# Fitting a minibinder to a bacterial DUF1579 protein

The surface covered on this bacterial DUF1579 domain-containing protein is built mostly of β-strands, with loops at its edges, and mixes hydrophobic side chains with polar and charged ones. A 71-residue minibinder lies across it, making contact mainly through its N-terminal loop and third helix. All structures and binding effects described here are computed, not measured.

Target sequence: MKTFALLLLVLTTSTLAQHSSSAQLEEMKKLDFLIGEWKGEGWAEFIPGQRRTSSITENVQPKLGGMVLLIEGLGKAKVAGKEEEVAVHHALGIVSYDATAKQYRLKSYLADGRSTEAEAEFVEEGFQWRFQTPQGASIRYTVTLTEQGEWFEKGELSQDGKSWRQFHEMTLQKVK

Starting binder: MIYNFLDEKGFKKMLKEVEDFYDKNKDKIKTFDDFVKLAVEYFEKKYGVKIYYDEYDLYQAIKAVFKMKRK

Modelled complex:
Amino acid sequence: MKTFALLLLVLTTSTLAQHSSSAQLEEMKKLDFLIGEWKGEGWAEFIPGQRRTSSITENVQPKLGGMVLLIEGLGKAKVAGKEEEVAVHHALGIVSYDATAKQYRLKSYLADGRSTEAEAEFVEEGFQWRFQTPQGASIRYTVTLTEQGEWFEKGELSQDGKSWRQFHEMTLQKVK
Amino acid sequence: MIYNFLDEKGFKKMLKEVEDFYDKNKDKIKTFDDFVKLAVEYFEKKYGVKIYYDEYDLYQAIKAVFKMKRK
Repeated sequence: MKTFALLLLVLTTSTLAQHSSSAQLEEMKKLDFLIGEWKGEGWAEFIPGQRRTSSITENVQPKLGGMVLLIEGLGKAKVAGKEEEVAVHHALGIVSYDATAKQYRLKSYLADGRSTEAEAEFVEEGFQWRFQTPQGASIRYTVTLTEQGEWFEKGELSQDGKSWRQFHEMTLQKVK
Repeated sequence: MIYNFLDEKGFKKMLKEVEDFYDKNKDKIKTFDDFVKLAVEYFEKKYGVKIYYDEYDLYQAIKAVFKMKRK
């Protein structure tokens, strides 16, 4: 009886784990269009009328046999009093798919030691990730490919979840 | 791309700094746009490139202080 019960448990857990892993791999493959090295330019306007431009790189690699994507983003800008560009954004993100929740997730770590976690999904406009700031504002980023194969990304914010303002945009070319 | 956002403690500190700036400069501040312009100039000068990491929170603090001080 114990041996029979153990065999049933092993078979049950193996079957569930295999199905979950297959779903995870299949959903992660839908993000293969992001894999590569990307370079371009963008802007951020957190304060209306005060737009900051930057040069941007994104490096996207599959890891753990394609179970996750590792994304490293770096934004550099010229600032007053410095000859060389300085990093104004530097983040490392891990995208995964939670098969139980049917939900992509993006865990991000910033160069200043802060971290966030976002939910993500495909929407009509592209692949979108979302989170709330600690102050309760809603933030969403949407990425798509243009007809020319460019990484086009918009960042939008909302104080009430109904009215959205675009605060960020970037256009990147795949370089490898 | 993921941008930085202050936690509750960090935002409270920024809110206090923006409030102190308002109180010291209220005679120069007629409109919300005046406050934004003056505060951004002040904090960029004070913190240099470091303020770029917290621009969202700076703007939220400016809005909150202006609302609080205008009744």

Each mutant is compared with the current lead, initially the starting binder. Swaps always refer to binder residues.

## The N-terminal loop and nearby helices

The first mutant combines M1Q and N4H. Binder M1 rests on target I56, H89 and H168, while N4 touches L110 and R114 and hydrogen-bonds to D112. The pair is computed to be neutral. Q1 adds target M170, and H4 hydrogen-bonds to S108 and T116 instead of D112, apparently an even trade overall.

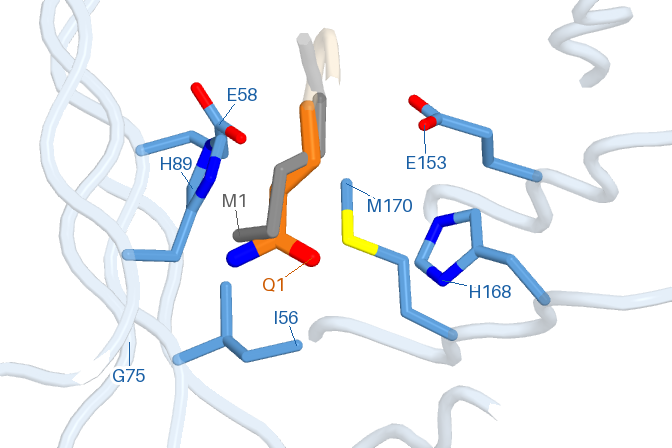
M1Q near target I56, H89 and H168, with the old side chain gray, the new one orange and target residues blue. Each close-up shows one of several predicted models, with close polar atoms joined by dashes; the text goes by what most predictions agree on, which may be fewer bonds.

M1Q is next paired with F11W, in the first helix, where F11 leans on target Q135. Again the computed effect is neutral. Q1 loses target I56 and W11 only grazes Q135, although binder D57 gains a hydrogen bond to that glutamine.

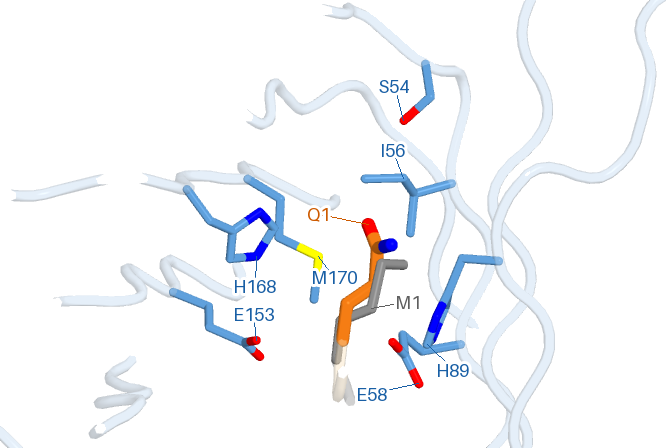
M1Q beside target I56, E58, H89 and H168.

Y56F removes a hydroxyl from the third helix, where the tyrosine lies against target F46 and L157. Predicted binding is essentially unchanged. The new ring keeps both partners and adds A137, suggesting that the hydroxyl is dispensable.

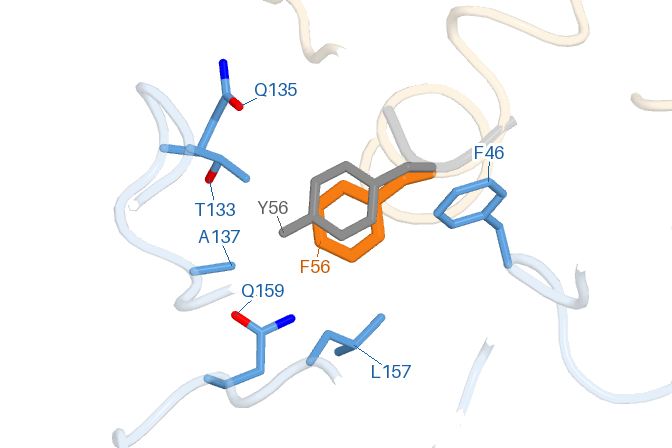
Y56F among target F46, A137 and L157.

Y3W enlarges a loop residue that sits among target A44, F46, H89, Y141 and F167 and hydrogen-bonds to H168. This swap is computed to be neutral. Tryptophan gives up H168 but keeps the other neighbors and bonds to Y141 through its backbone, so this aromatic cluster seems to accept either ring.

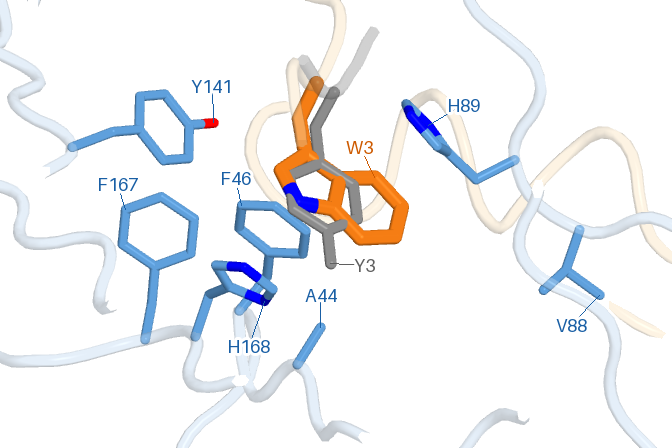
Y3W among target F46, H89, Y141, F167 and H168.

## The third helix and loop position 5

E55W and L58R arrive together in the third helix. Binder E55 touches target F46 and forms a salt bridge with R52, whereas L58 only brushes I47. The mutant is computed to be unfavorable. W55 lies on F46 and I47 without the salt bridge, and R58 finds no lasting partner. The indole may be too bulky, but either swap could be responsible.

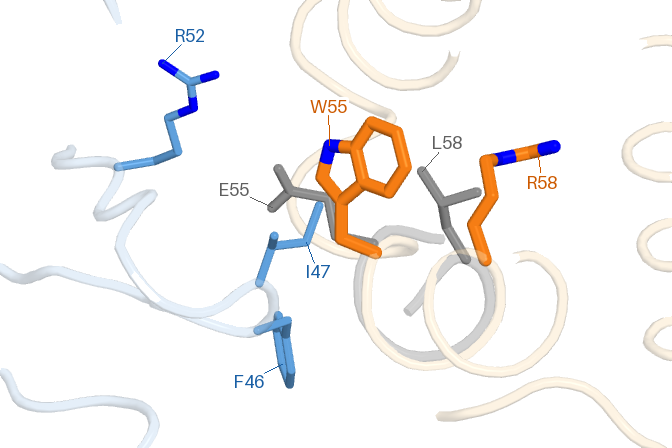
E55W and L58R near target F46, I47 and R52.

F5M replaces a loop ring that nestles against target F131, T133 and I139, its backbone bonded to R114. The computed result is unfavorable. Methionine retains the backbone bond and T133 but loses F131 and I139, probably because a slender, flexible chain fills this hydrophobic patch poorly.

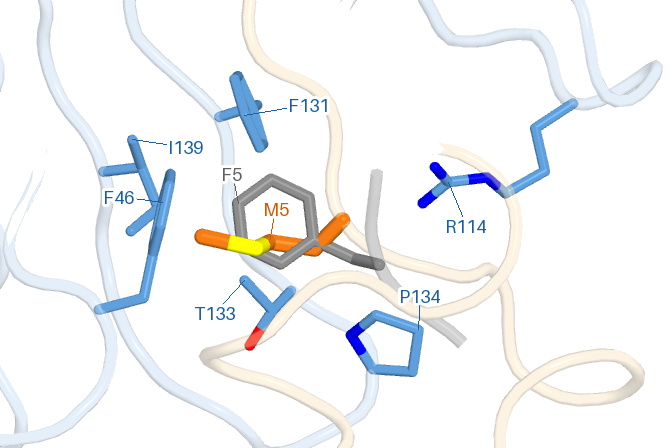
F5M beside target F131, T133 and I139.

In the third helix, Y53 touches target V88 and hydrogen-bonds to the backbone of A87. Y53F is computed to make little difference. Phenylalanine loses the bond and rests on V88 and H89, so the bond appears to contribute little.

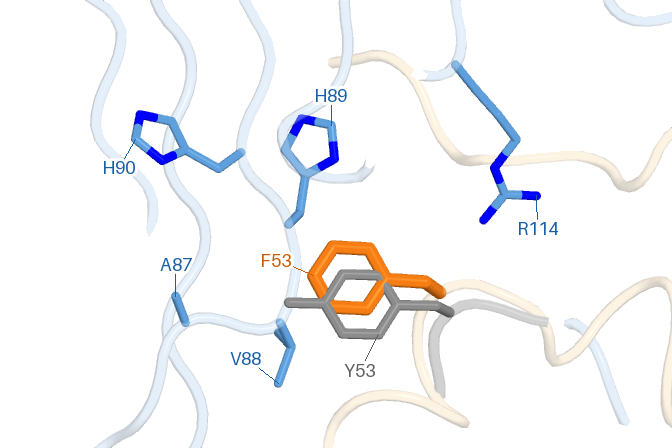
Y53F near target A87, V88 and H89.

Y59H alters the ring that covers target loop residues I47 and P48. It is computed to be strongly unfavorable. No reliable binding arrangement emerges, so the new contacts are unknown. A smaller, more polar ring plausibly makes a poor cover for these nonpolar side chains.

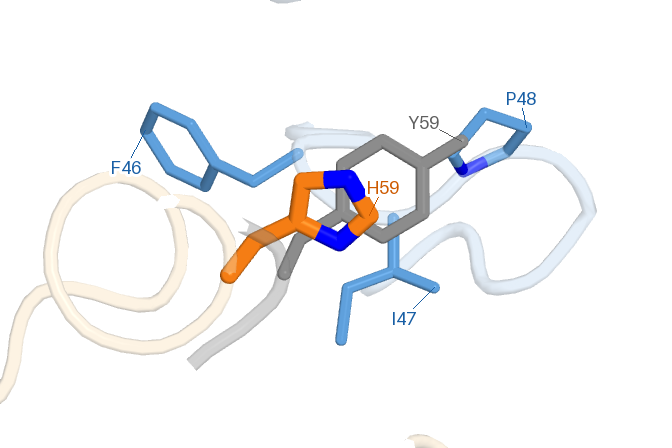
Y59H beside target F46, I47 and P48.

## Along the N-terminal loop

M1S shortens the side chain lying on target I56, H89 and H168. Its computed effect is neutral. Serine keeps only a backbone hydrogen bond to E153, implying that the methionine packing is not essential.

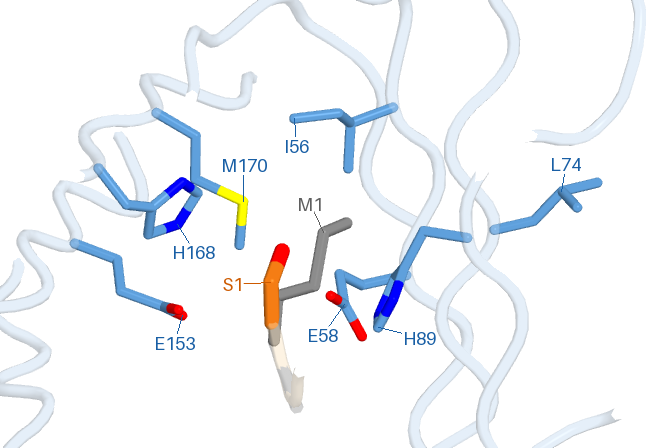
M1S near target I56, H89, E153 and H168.

The next mutant joins F5V, at the target's F131, T133 and I139 patch, with D54S, which replaces a helix residue salt-bridged to target R114. Together they are computed to be neutral. V5 still reaches F131 and T133, while S54 scarcely meets R114. New hydrogen bonds from binder Y53 to R114 and binder Y56 to T133 may offset the losses.

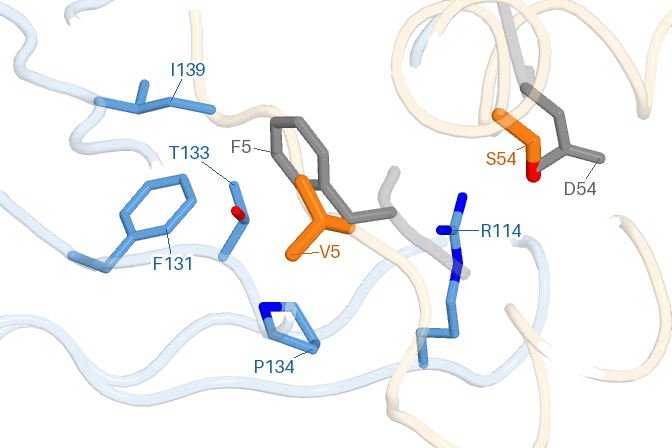
F5V and D54S near target R114, F131, T133 and I139.

D7A removes a carboxylate that makes only glancing contact with target P134 and Q135. Computation finds the swap strongly unfavorable, and the binder can no longer be placed with confidence. Such slight contacts do not explain the result. Aspartate might instead shape the binder's own loop as it leads into the first helix.

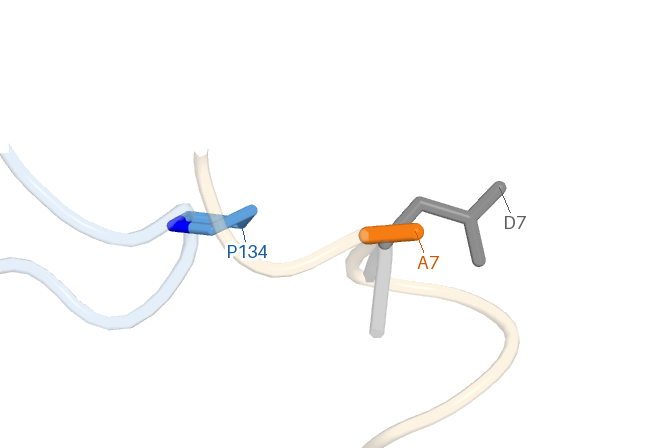
D7A near target P134, with the mutant laid onto the earlier design's pose.

F5W puts a larger ring where phenylalanine meets target F131, T133 and I139. The mutant is computed to be on a par with the current lead. Tryptophan keeps F131 and T133 and exchanges I139 for P134. Valine and tryptophan both hold F131 whereas methionine does not, which suggests that this contact matters more than size alone.

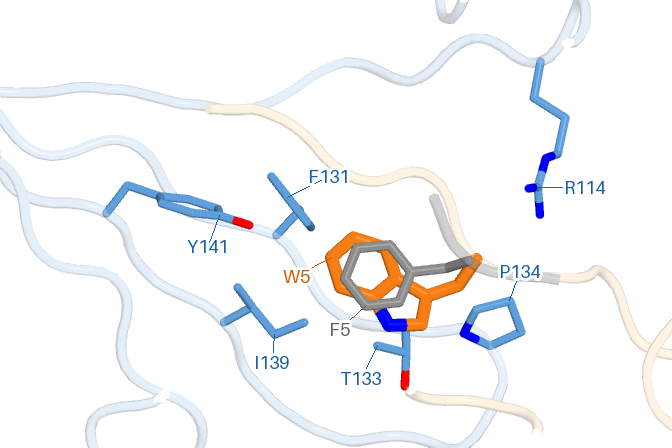
F5W among target F131, T133, P134 and I139.

## The third helix and the target's strands

E55L replaces the glutamate that touches target F46 and pairs with R52. The swap is computed to be favorable, and this mutant becomes the current lead. Leucine packs against both F46 and R52, while binder E44 forms a salt bridge to the arginine. That bridge also appears in neutral and unfavorable mutants, so the likelier explanation is a compact hydrophobic side chain suiting the phenyl ring and the arginine's aliphatic stem.

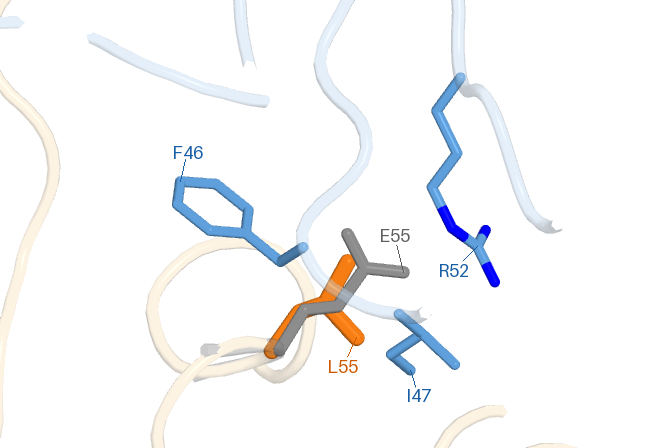
E55L beside target F46, I47 and R52.

Y53D is made on this background, where the tyrosine now lies against target H89 and D112. It is computed to be favorable and is carried forward with E55L. Aspartate hydrogen-bonds to H89 and touches L110, and binder D54 no longer sits close to the like-charged target D112. Since phenylalanine changed little, the gain may come from the direct bond to histidine and the eased repulsion.

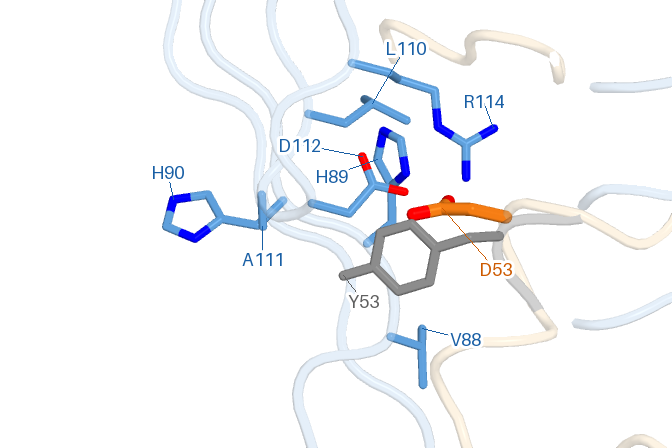
Y53D near target H89, L110, D112 and R114.

I2F and N4H then change the loop together. In the current lead, I2 touches target L106 and S108 with its backbone bonded to H89, and N4 rests on L110 and T116. The combination is computed to be favorable, and both swaps are kept. F2 extends across target I71, A91, L92, G93 and W129 as well as L106 and S108, while H4 hydrogen-bonds to the side chain and backbone of S108. Fuller packing of a hydrophobic pocket is a plausible cause. N4H was neutral alongside M1Q, but neither swap is tested alone, so the credit belongs to the pair.

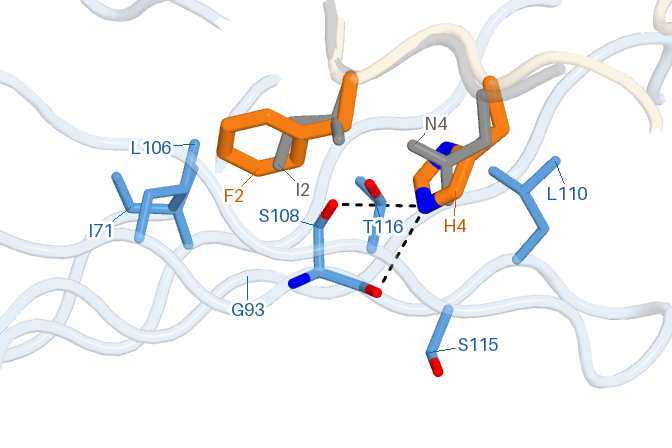
I2F and N4H among target I71, L106, S108, L110 and T116.

## The interface as a whole

The best design carries I2F, N4H, Y53D and E55L. Its modelled interface is confident, and it is computed to be far more favorable than the starting binder.

Final binder: MFYHFLDEKGFKKMLKEVEDFYDKNKDKIKTFDDFVKLAVEYFEKKYGVKIYDDLYDLYQAIKAVFKMKRK

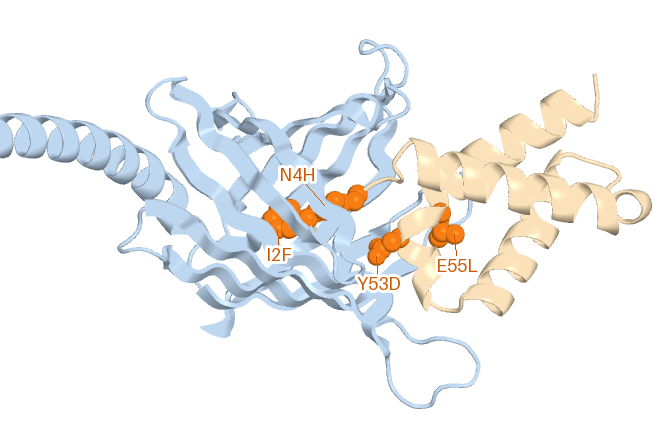
The final complex, with the target pale blue, the binder pale orange and side chains that differ from the start as orange spheres.

In the binder's N-terminal loop, the predictions favor phenylalanine at position 2, in the pocket by target I71, L106 and W129, together with histidine at 4 to bond with S108. Position 3 accepts tyrosine or tryptophan, and position 5 appears to need a hydrophobic side chain that reaches target F131. Position 1 is forgiving.

In the third helix, they favor aspartate at 53 facing target H89, leucine at 55 against F46 and R52, tyrosine or phenylalanine at 56, and tyrosine at 59 over I47 and P48. They argue against F5M, the E55W and L58R pair, and especially Y59H and D7A, the latter despite how little D7 touches the target.